# Fitting an antibody to a peptidoglycan-binding domain

How can one binding surface suit both greasy and charged neighbors? This site, on a peptidoglycan-binding domain-containing protein from Bacillaceae, sets nonpolar and aromatic side chains beside lysines, arginines and an aspartate. A binder must cover the former without stranding the charges away from water.

Target sequence: MPNGILRNGSRGDGVKQLHRVLNAVYFKCGAVDGILGPKTVDAIRRFQMVYLPYEVDGVYGPNTRKKLQAVLKSKGY

Starting antibody Fv: VH: EVQLVQSGAEVKKPGASVKVSCKASGYNINDHLLHWVRQAPGQGLEWIGGILADGGGAKYRQKFQGRVTMTADTSTSTVYMELSSLRSEDTAVYYCARLADSDDEDSSGLYLDVWGQGTLVTVSS VL: DVQVTQSPSSLSASVGDRVTITCRSSQSLLSYDGKNFLSWYLHKPGKAPQLLIYEASTRASGVPDRFSGSGSGTDFTLTISSLQPEDFATYYCMQYYNLPFTFGQGTKVEIK

Predicted starting complex, target first:
Amino acid sequence: MPNGILRNGSRGDGVKQLHRVLNAVYFKCGAVDGILGPKTVDAIRRFQMVYLPYEVDGVYGPNTRKKLQAVLKSKGY
Amino acid sequence: EVQLVQSGAEVKKPGASVKVSCKASGYNINDHLLHWVRQAPGQGLEWIGGILADGGGAKYRQKFQGRVTMTADTSTSTVYMELSSLRSEDTAVYYCARLADSDDEDSSGLYLDVWGQGTLVTVSS
Amino acid sequence: DVQVTQSPSSLSASVGDRVTITCRSSQSLLSYDGKNFLSWYLHKPGKAPQLLIYEASTRASGVPDRFSGSGSGTDFTLTISSLQPEDFATYYCMQYYNLPFTFGQGTKVEIK
Repeated sequence: MPNGILRNGSRGDGVKQLHRVLNAVYFKCGAVDGILGPKTVDAIRRFQMVYLPYEVDGVYGPNTRKKLQAVLKSKGY
Repeated sequence: EVQLVQSGAEVKKPGASVKVSCKASGYNINDHLLHWVRQAPGQGLEWIGGILADGGGAKYRQKFQGRVTMTADTSTSTVYMELSSLRSEDTAVYYCARLADSDDEDSSGLYLDVWGQGTLVTVSS
Repeated sequence: DVQVTQSPSSLSASVGDRVTITCRSSQSLLSYDGKNFLSWYLHKPGKAPQLLIYEASTRASGVPDRFSGSGSGTDFTLTISSLQPEDFATYYCMQYYNLPFTFGQGTKVEIK
């Protein structure tokens, strides 16, 4: 799981890892291209609406990371 | 079979509080948000808020902020909604409903797939 | 907040009639993954609401084929192709694109 904060405009290997995780837990964000654009923001937002309803901002931060790790584990990854 | 079973009807005076329970069976309440929706007599449906039982927190519609508290007891698979400072316009049937999870490729989740039977709360002097 | 508005507020119909109900959203409900975050519910007095349609057009499990949903973006329609006696109820759309979730005001379908 990538460390730090990923938001609209973020790029790189951390974003690629985020893409793989979001797609794996069925919050589809499209191709694993390492570009955090509106599609990825929407996927993060939809994940947060299910698992982190007090923090629906479309930003991958520490609380979203923790929830994603828990959801991956519960789905057998 | 997924089921939501709510506590019985309540009669309250203005200014009091009410606590409605919603007991879940057939799924793990840690995996789905549970939402509360109400219907006042002659009115439509109104979303109140939702809670994730595993300590993920709660979100309330702004008009209820400060008067509503949602809590969960995972040992009994039960969610509670408490509404304080009751007014006559809070007379309504209160429903709990499960938020569908996005856990397969055919569904993005977030809709309300299973509903409790409803709890009538009457607020009268 | 996203507002949704239903039309009509009520209608009278006979068994066998085709019924259409519309739901209009103040903003687009179309997500970037191509799905519309609108659901339809049936509600009878004294009963729990029942999910009919999710993602604008997908029927929930066990819902008869006579119920269909269509539309995208801001304009959505629920259609009952041949009204049955058990279909006299109030119908609600709900947007779930953003919190707070909001319902249309309802459409009461009454026997003529």

Numbering runs sequentially along each chain and follows no antibody scheme. Every structure and binding outcome here comes from computation rather than experiment. Each trial edits the incumbent, the best design so far.

## Trial 1: heavy D to F at position 104, heavy E to N at 105, light Y to K at 32

Q: Heavy D104 grazes target Y26, while heavy E105 rests on Y26 and forms a salt bridge with target K28. Light Y32 covers target P38, K39 and D42. What happens when all three change?

A: Predicted affinity decreases, and the start remains the incumbent. The variant cannot be placed reliably, so its contacts are unknown and no single edit can be blamed.

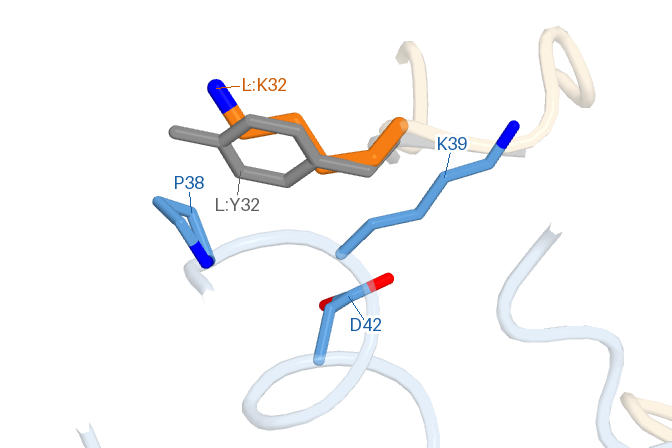
Light Y to K at position 32, with the old side chain gray, the new one orange and target P38, K39 and D42 blue. Each close-up shows one of several predicted models, with close polar atoms joined by dashes; only those that persist from model to model count as bonds in the text.

## Trial 2: heavy L to R at position 52

Q: In CDR-H2, L52 lies against target Y51. How does arginine compare?

A: It is predicted to bind better and is kept. R52 preserves the Y51 contact and hydrogen-bonds to the backbone of target V50. Its long stem probably stands in for leucine while its tip reaches a carbonyl.

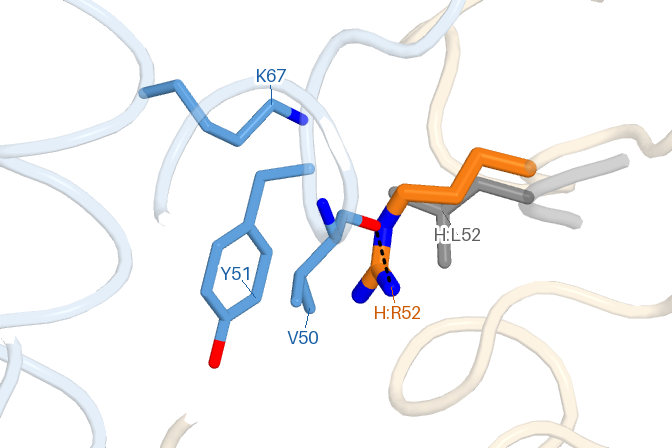
Heavy L to R at position 52, with target V50, Y51 and K67.

## Trial 3: heavy D to G at position 54

Q: D54, in the same loop, forms a salt bridge with target K67. What does removing its side chain do?

A: The predicted effect is negative, so D54 stays. Glycine makes no lasting contact, and heavy L33 loses target P53. New packing by heavy R52 and S107 apparently cannot replace the charge pair.

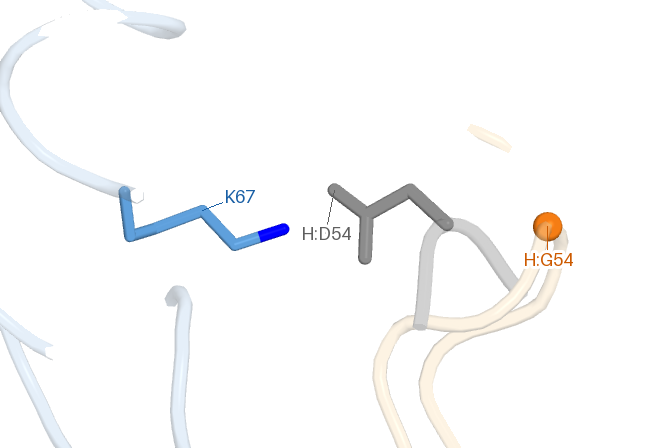
Heavy D to G at position 54, with target K67.

## Trial 4: light F to Y at position 37

Q: F37 in CDR-L1 rests against target R46. Does adding a hydroxyl matter?

A: The variant scores above the incumbent and replaces it. Y37 still meets R46, light D33 now packs against R46 too, and light S31 gains a hydrogen bond to target D42. The benefit may come from settling the surrounding loop.

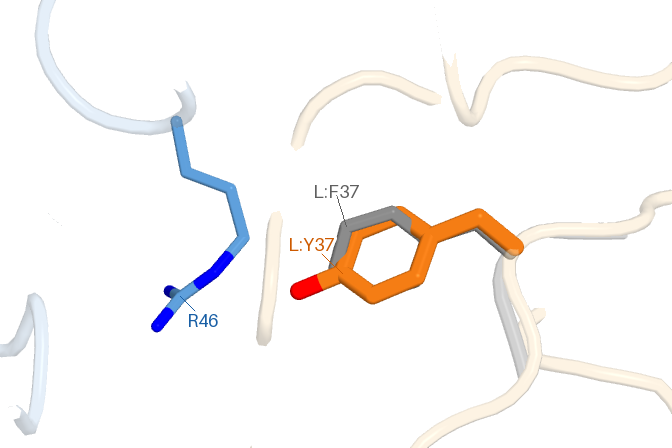
Light F to Y at position 37, with target R46.

## Trial 5: heavy S to Y at position 102

Q: S102 in CDR-H3 hydrogen-bonds to the backbone of target Y26 and touches F27. How does a large ring fare?

A: Predicted affinity is about the same, and the incumbent stands. Y102 contacts target F27, V50 and Y51 and hydrogen-bonds to Y51. The Y26 bond disappears, as does heavy D101's bond to Y51, so gains and losses plausibly cancel.

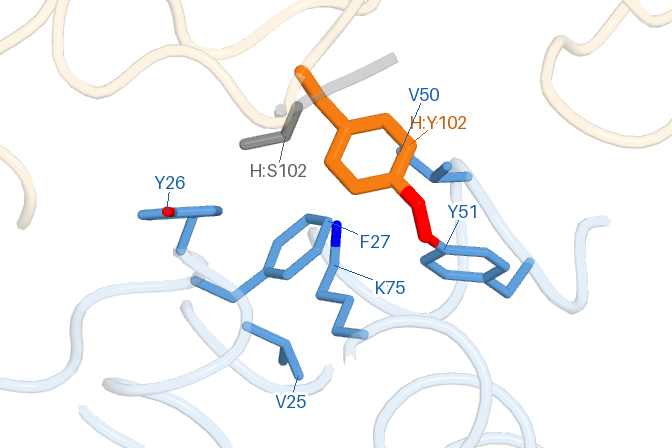
Heavy S to Y at position 102, with target Y26, F27, V50 and Y51.

## Trial 6: light N to I at position 98

Q: N98 in CDR-L3 hydrogen-bonds to target R45. What if it becomes nonpolar?

A: The designs score about level, and N98 stays. Isoleucine only brushes target R45 and M49. The lost bond may be worth little because water can take its place.

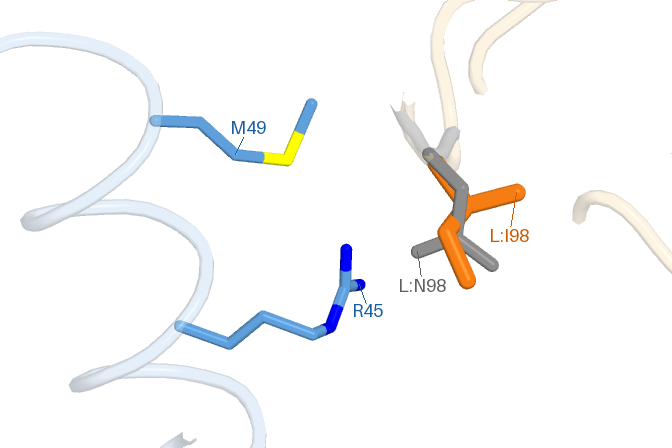
Light N to I at position 98, with target R45 and M49.

## Trial 7: light Y to D at position 32

Q: Y32 in CDR-L1 lies across P38, K39 and D42 of a target helix. What does aspartate do here?

A: It is predicted to bind far worse and is dropped. D32 reaches only K39. A short acid probably cannot cover the helix as the ring does, and target D42 may repel it.

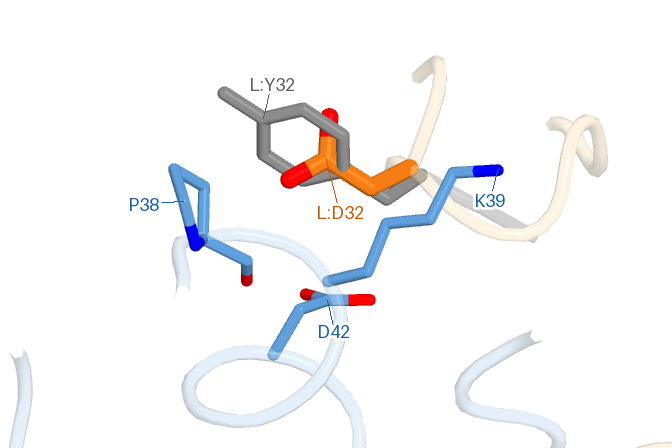
Light Y to D at position 32, with target P38, K39 and D42.

## Trial 8: heavy L to M at position 33

Q: L33 in CDR-H1 touches target V50 and P53. How does an unbranched side chain compare?

A: Predicted affinity increases, and M33 joins the incumbent. It keeps only P53, but heavy L99 gains contact with target V50 and heavy L110 with target R46. Flexible methionine may let these neighbors sit closer.

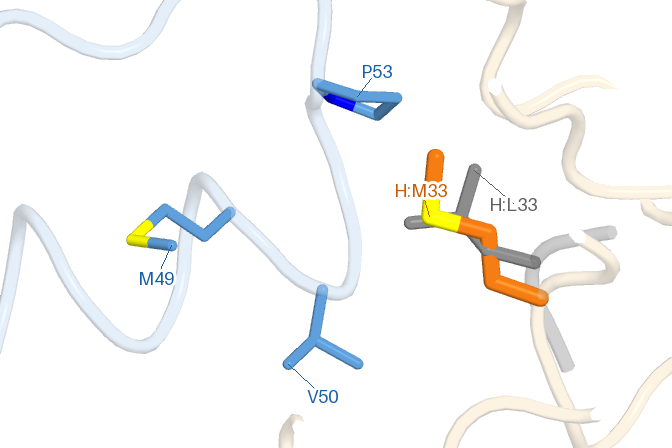
Heavy L to M at position 33, with target M49, V50 and P53.

## Trial 9: heavy M to F at position 33

Q: M33 rests on target P53. What follows from an aromatic replacement?

A: This variant scores below the incumbent and is set aside. F33 touches both target V50 and P53, while heavy L110 loses target R46. Like leucine, the ring may reach V50 at a cost to neighboring packing.

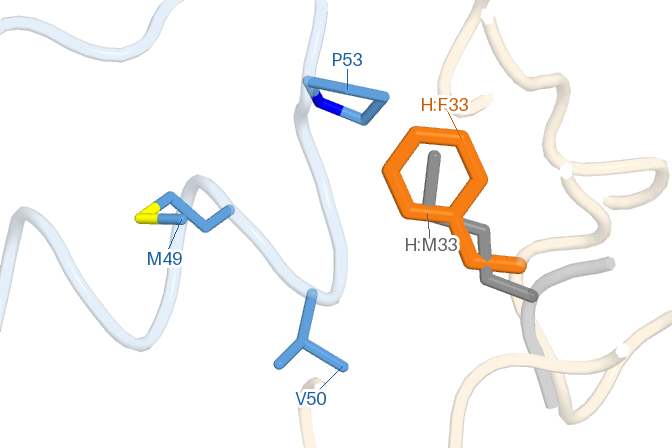
Heavy M to F at position 33, with target M49, V50 and P53.

## Trial 10: heavy A to S at position 58

Q: A58 in CDR-H2 skims target P53 and Y54. What does serine change?

A: The predicted effect is neutral, and the edit is not kept. Serine stays just as peripheral, and its hydroxyl seems to find no target partner.

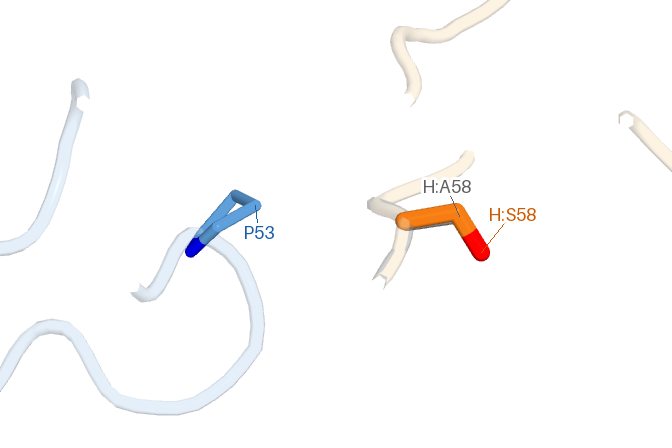
Heavy A to S at position 58, with target P53.

## Trial 11: heavy D to R at position 104

Q: D104 in CDR-H3 makes glancing contact with target Y26. What does reversing its charge do?

A: Predicted affinity hardly moves, so the incumbent holds. R104 also only grazes Y26, suggesting that its charge faces solvent. Elsewhere, light L99 gains target M49, while heavy D101 loses its bond to target Y51 and heavy L110 leaves target R46.

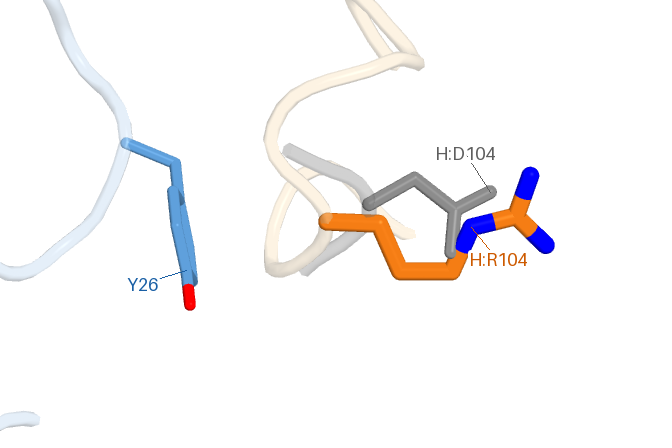
Heavy D to R at position 104, with target Y26.

## Trial 12: heavy M to E at position 33

Q: M33 contacts target P53. How does glutamate, similar in length but charged, fare?

A: The design is far less likely to bind, by the model, and M33 stays. E33 loses P53 and scarcely reaches target V50, which heavy L99 also loses. A charge beside this nonpolar patch probably costs more than heavy K59 and light L99 recover through new contacts with target M49.

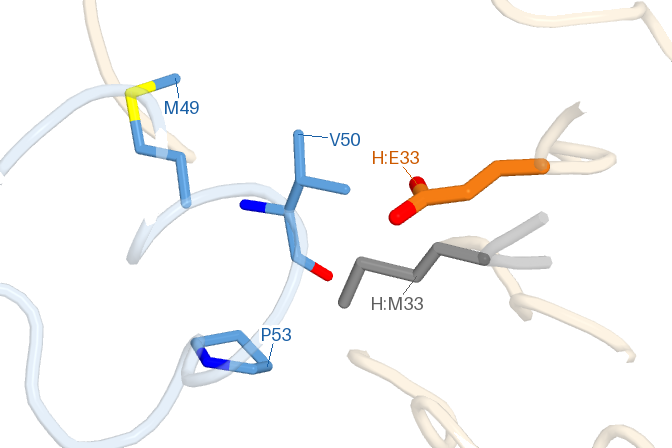
Heavy M to E at position 33, with target M49, V50 and P53.

## Trial 13: heavy A to W at position 58, S to V at 102, D to T at 104

Q: In the incumbent, A58 skims target P53 and Y54, S102 rests on target F27, and D104 grazes target Y26. What is the combined effect?

A: The predicted effect is positive, and all three edits carry forward. V102 packs against both Y26 and F27, while W58 and T104 remain marginal. Light L99 regains target M49, but heavy L99 loses target V50 and heavy L110 loses target R46. Valine may suit the aromatic pair, though no variant isolates its contribution.

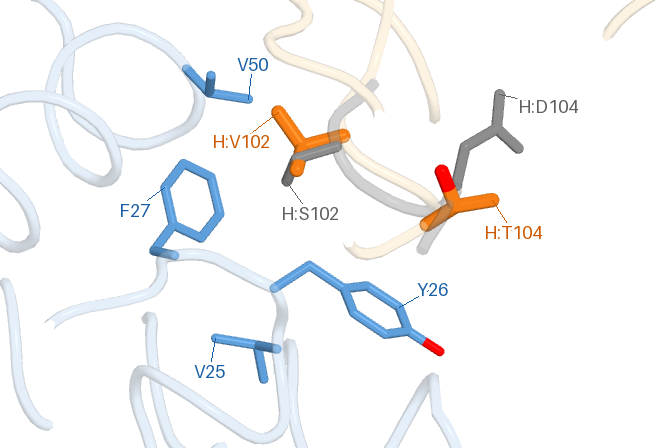
Heavy S to V at position 102 and D to T at 104, with target V25, Y26, F27 and V50.

## Trial 14: light S to I at position 31, D to Y at 33, T to N at 58

Q: In CDR-L1, S31 hydrogen-bonds to target D42 and R46, and D33 lies against R46 in a salt bridge. T58 in CDR-L2 has no lasting contact. How does the trio fare?

A: Predicted affinity decreases, leaving the incumbent in place. I31 touches D42 and R46 without hydrogen bonds. Y33 turns to target K28 and C29 and bonds to the G30 backbone, N58 stays clear, and heavy V102 trades target Y26 for V50. Losing the polar network around R46 is a likely cause, but the edits cannot be separated.

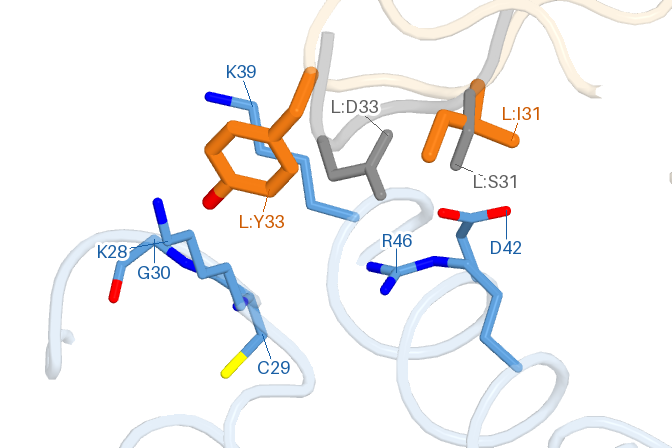
Light D to Y at position 33 and S to I at 31, with target K28, C29, G30, D42 and R46.

## Trial 15: heavy R to K at position 52

Q: R52 bonds to the backbone of target V50 and lies against Y51. How does lysine, with the same charge, compare?

A: It is predicted to bind worse, so R52 stays. K52 keeps Y51 but loses the backbone bond. Heavy D54 loses its bridge to target K67 and light L99 leaves target M49, although heavy M33 gains V50. Arginine's shape and hydrogen bonding seem to matter beyond charge alone.

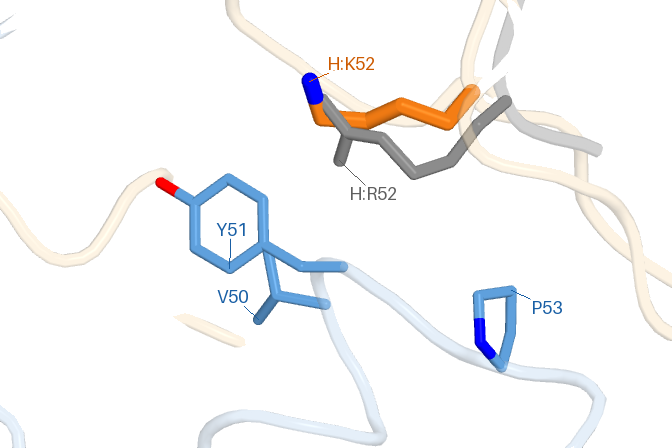
Heavy R to K at position 52, with target V50, Y51 and P53.

## What the target wants from a binder

The best design overall comes from trial 13 and is predicted to bind far better than the start. It differs by heavy M33, R52, W58, V102 and T104, and light Y37.

Final design: VH: EVQLVQSGAEVKKPGASVKVSCKASGYNINDHMLHWVRQAPGQGLEWIGGIRADGGGWKYRQKFQGRVTMTADTSTSTVYMELSSLRSEDTAVYYCARLADVDTEDSSGLYLDVWGQGTLVTVSS VL: DVQVTQSPSSLSASVGDRVTITCRSSQSLLSYDGKNYLSWYLHKPGKAPQLLIYEASTRASGVPDRFSGSGSGTDFTLTISSLQPEDFATYYCMQYYNLPFTFGQGTKVEIK

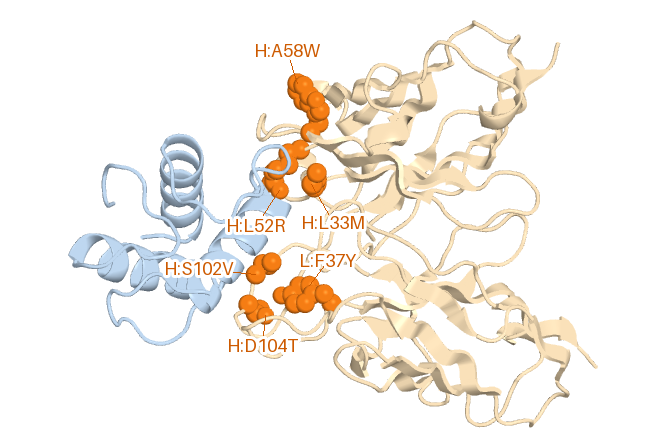
The final complex, with the target pale blue, the binder pale orange and side chains that differ from the start as orange spheres.

Around target M49, V50, Y51 and P53, the predictions favor nonpolar cover from flexible methionine at heavy 33, with leucines at heavy 110 and light 99 alongside. They prefer arginine at heavy 52 to reach the V50 backbone, and aspartate at heavy 54 to pair with target K67.

Along the target helix from P38 to R46, they favor tyrosines at light 32 and 37, and probably small polar partners at light 31 and 33. Heavy V102 and E105 meet the target loop from Y26 to K28, though neither is tested alone.

The predictions argue most strongly against an acid at heavy 33 or light 32, and also against phenylalanine at heavy 33, lysine at heavy 52 and glycine at heavy 54. Heavy 58, heavy 104 and light 98 appear more tolerant.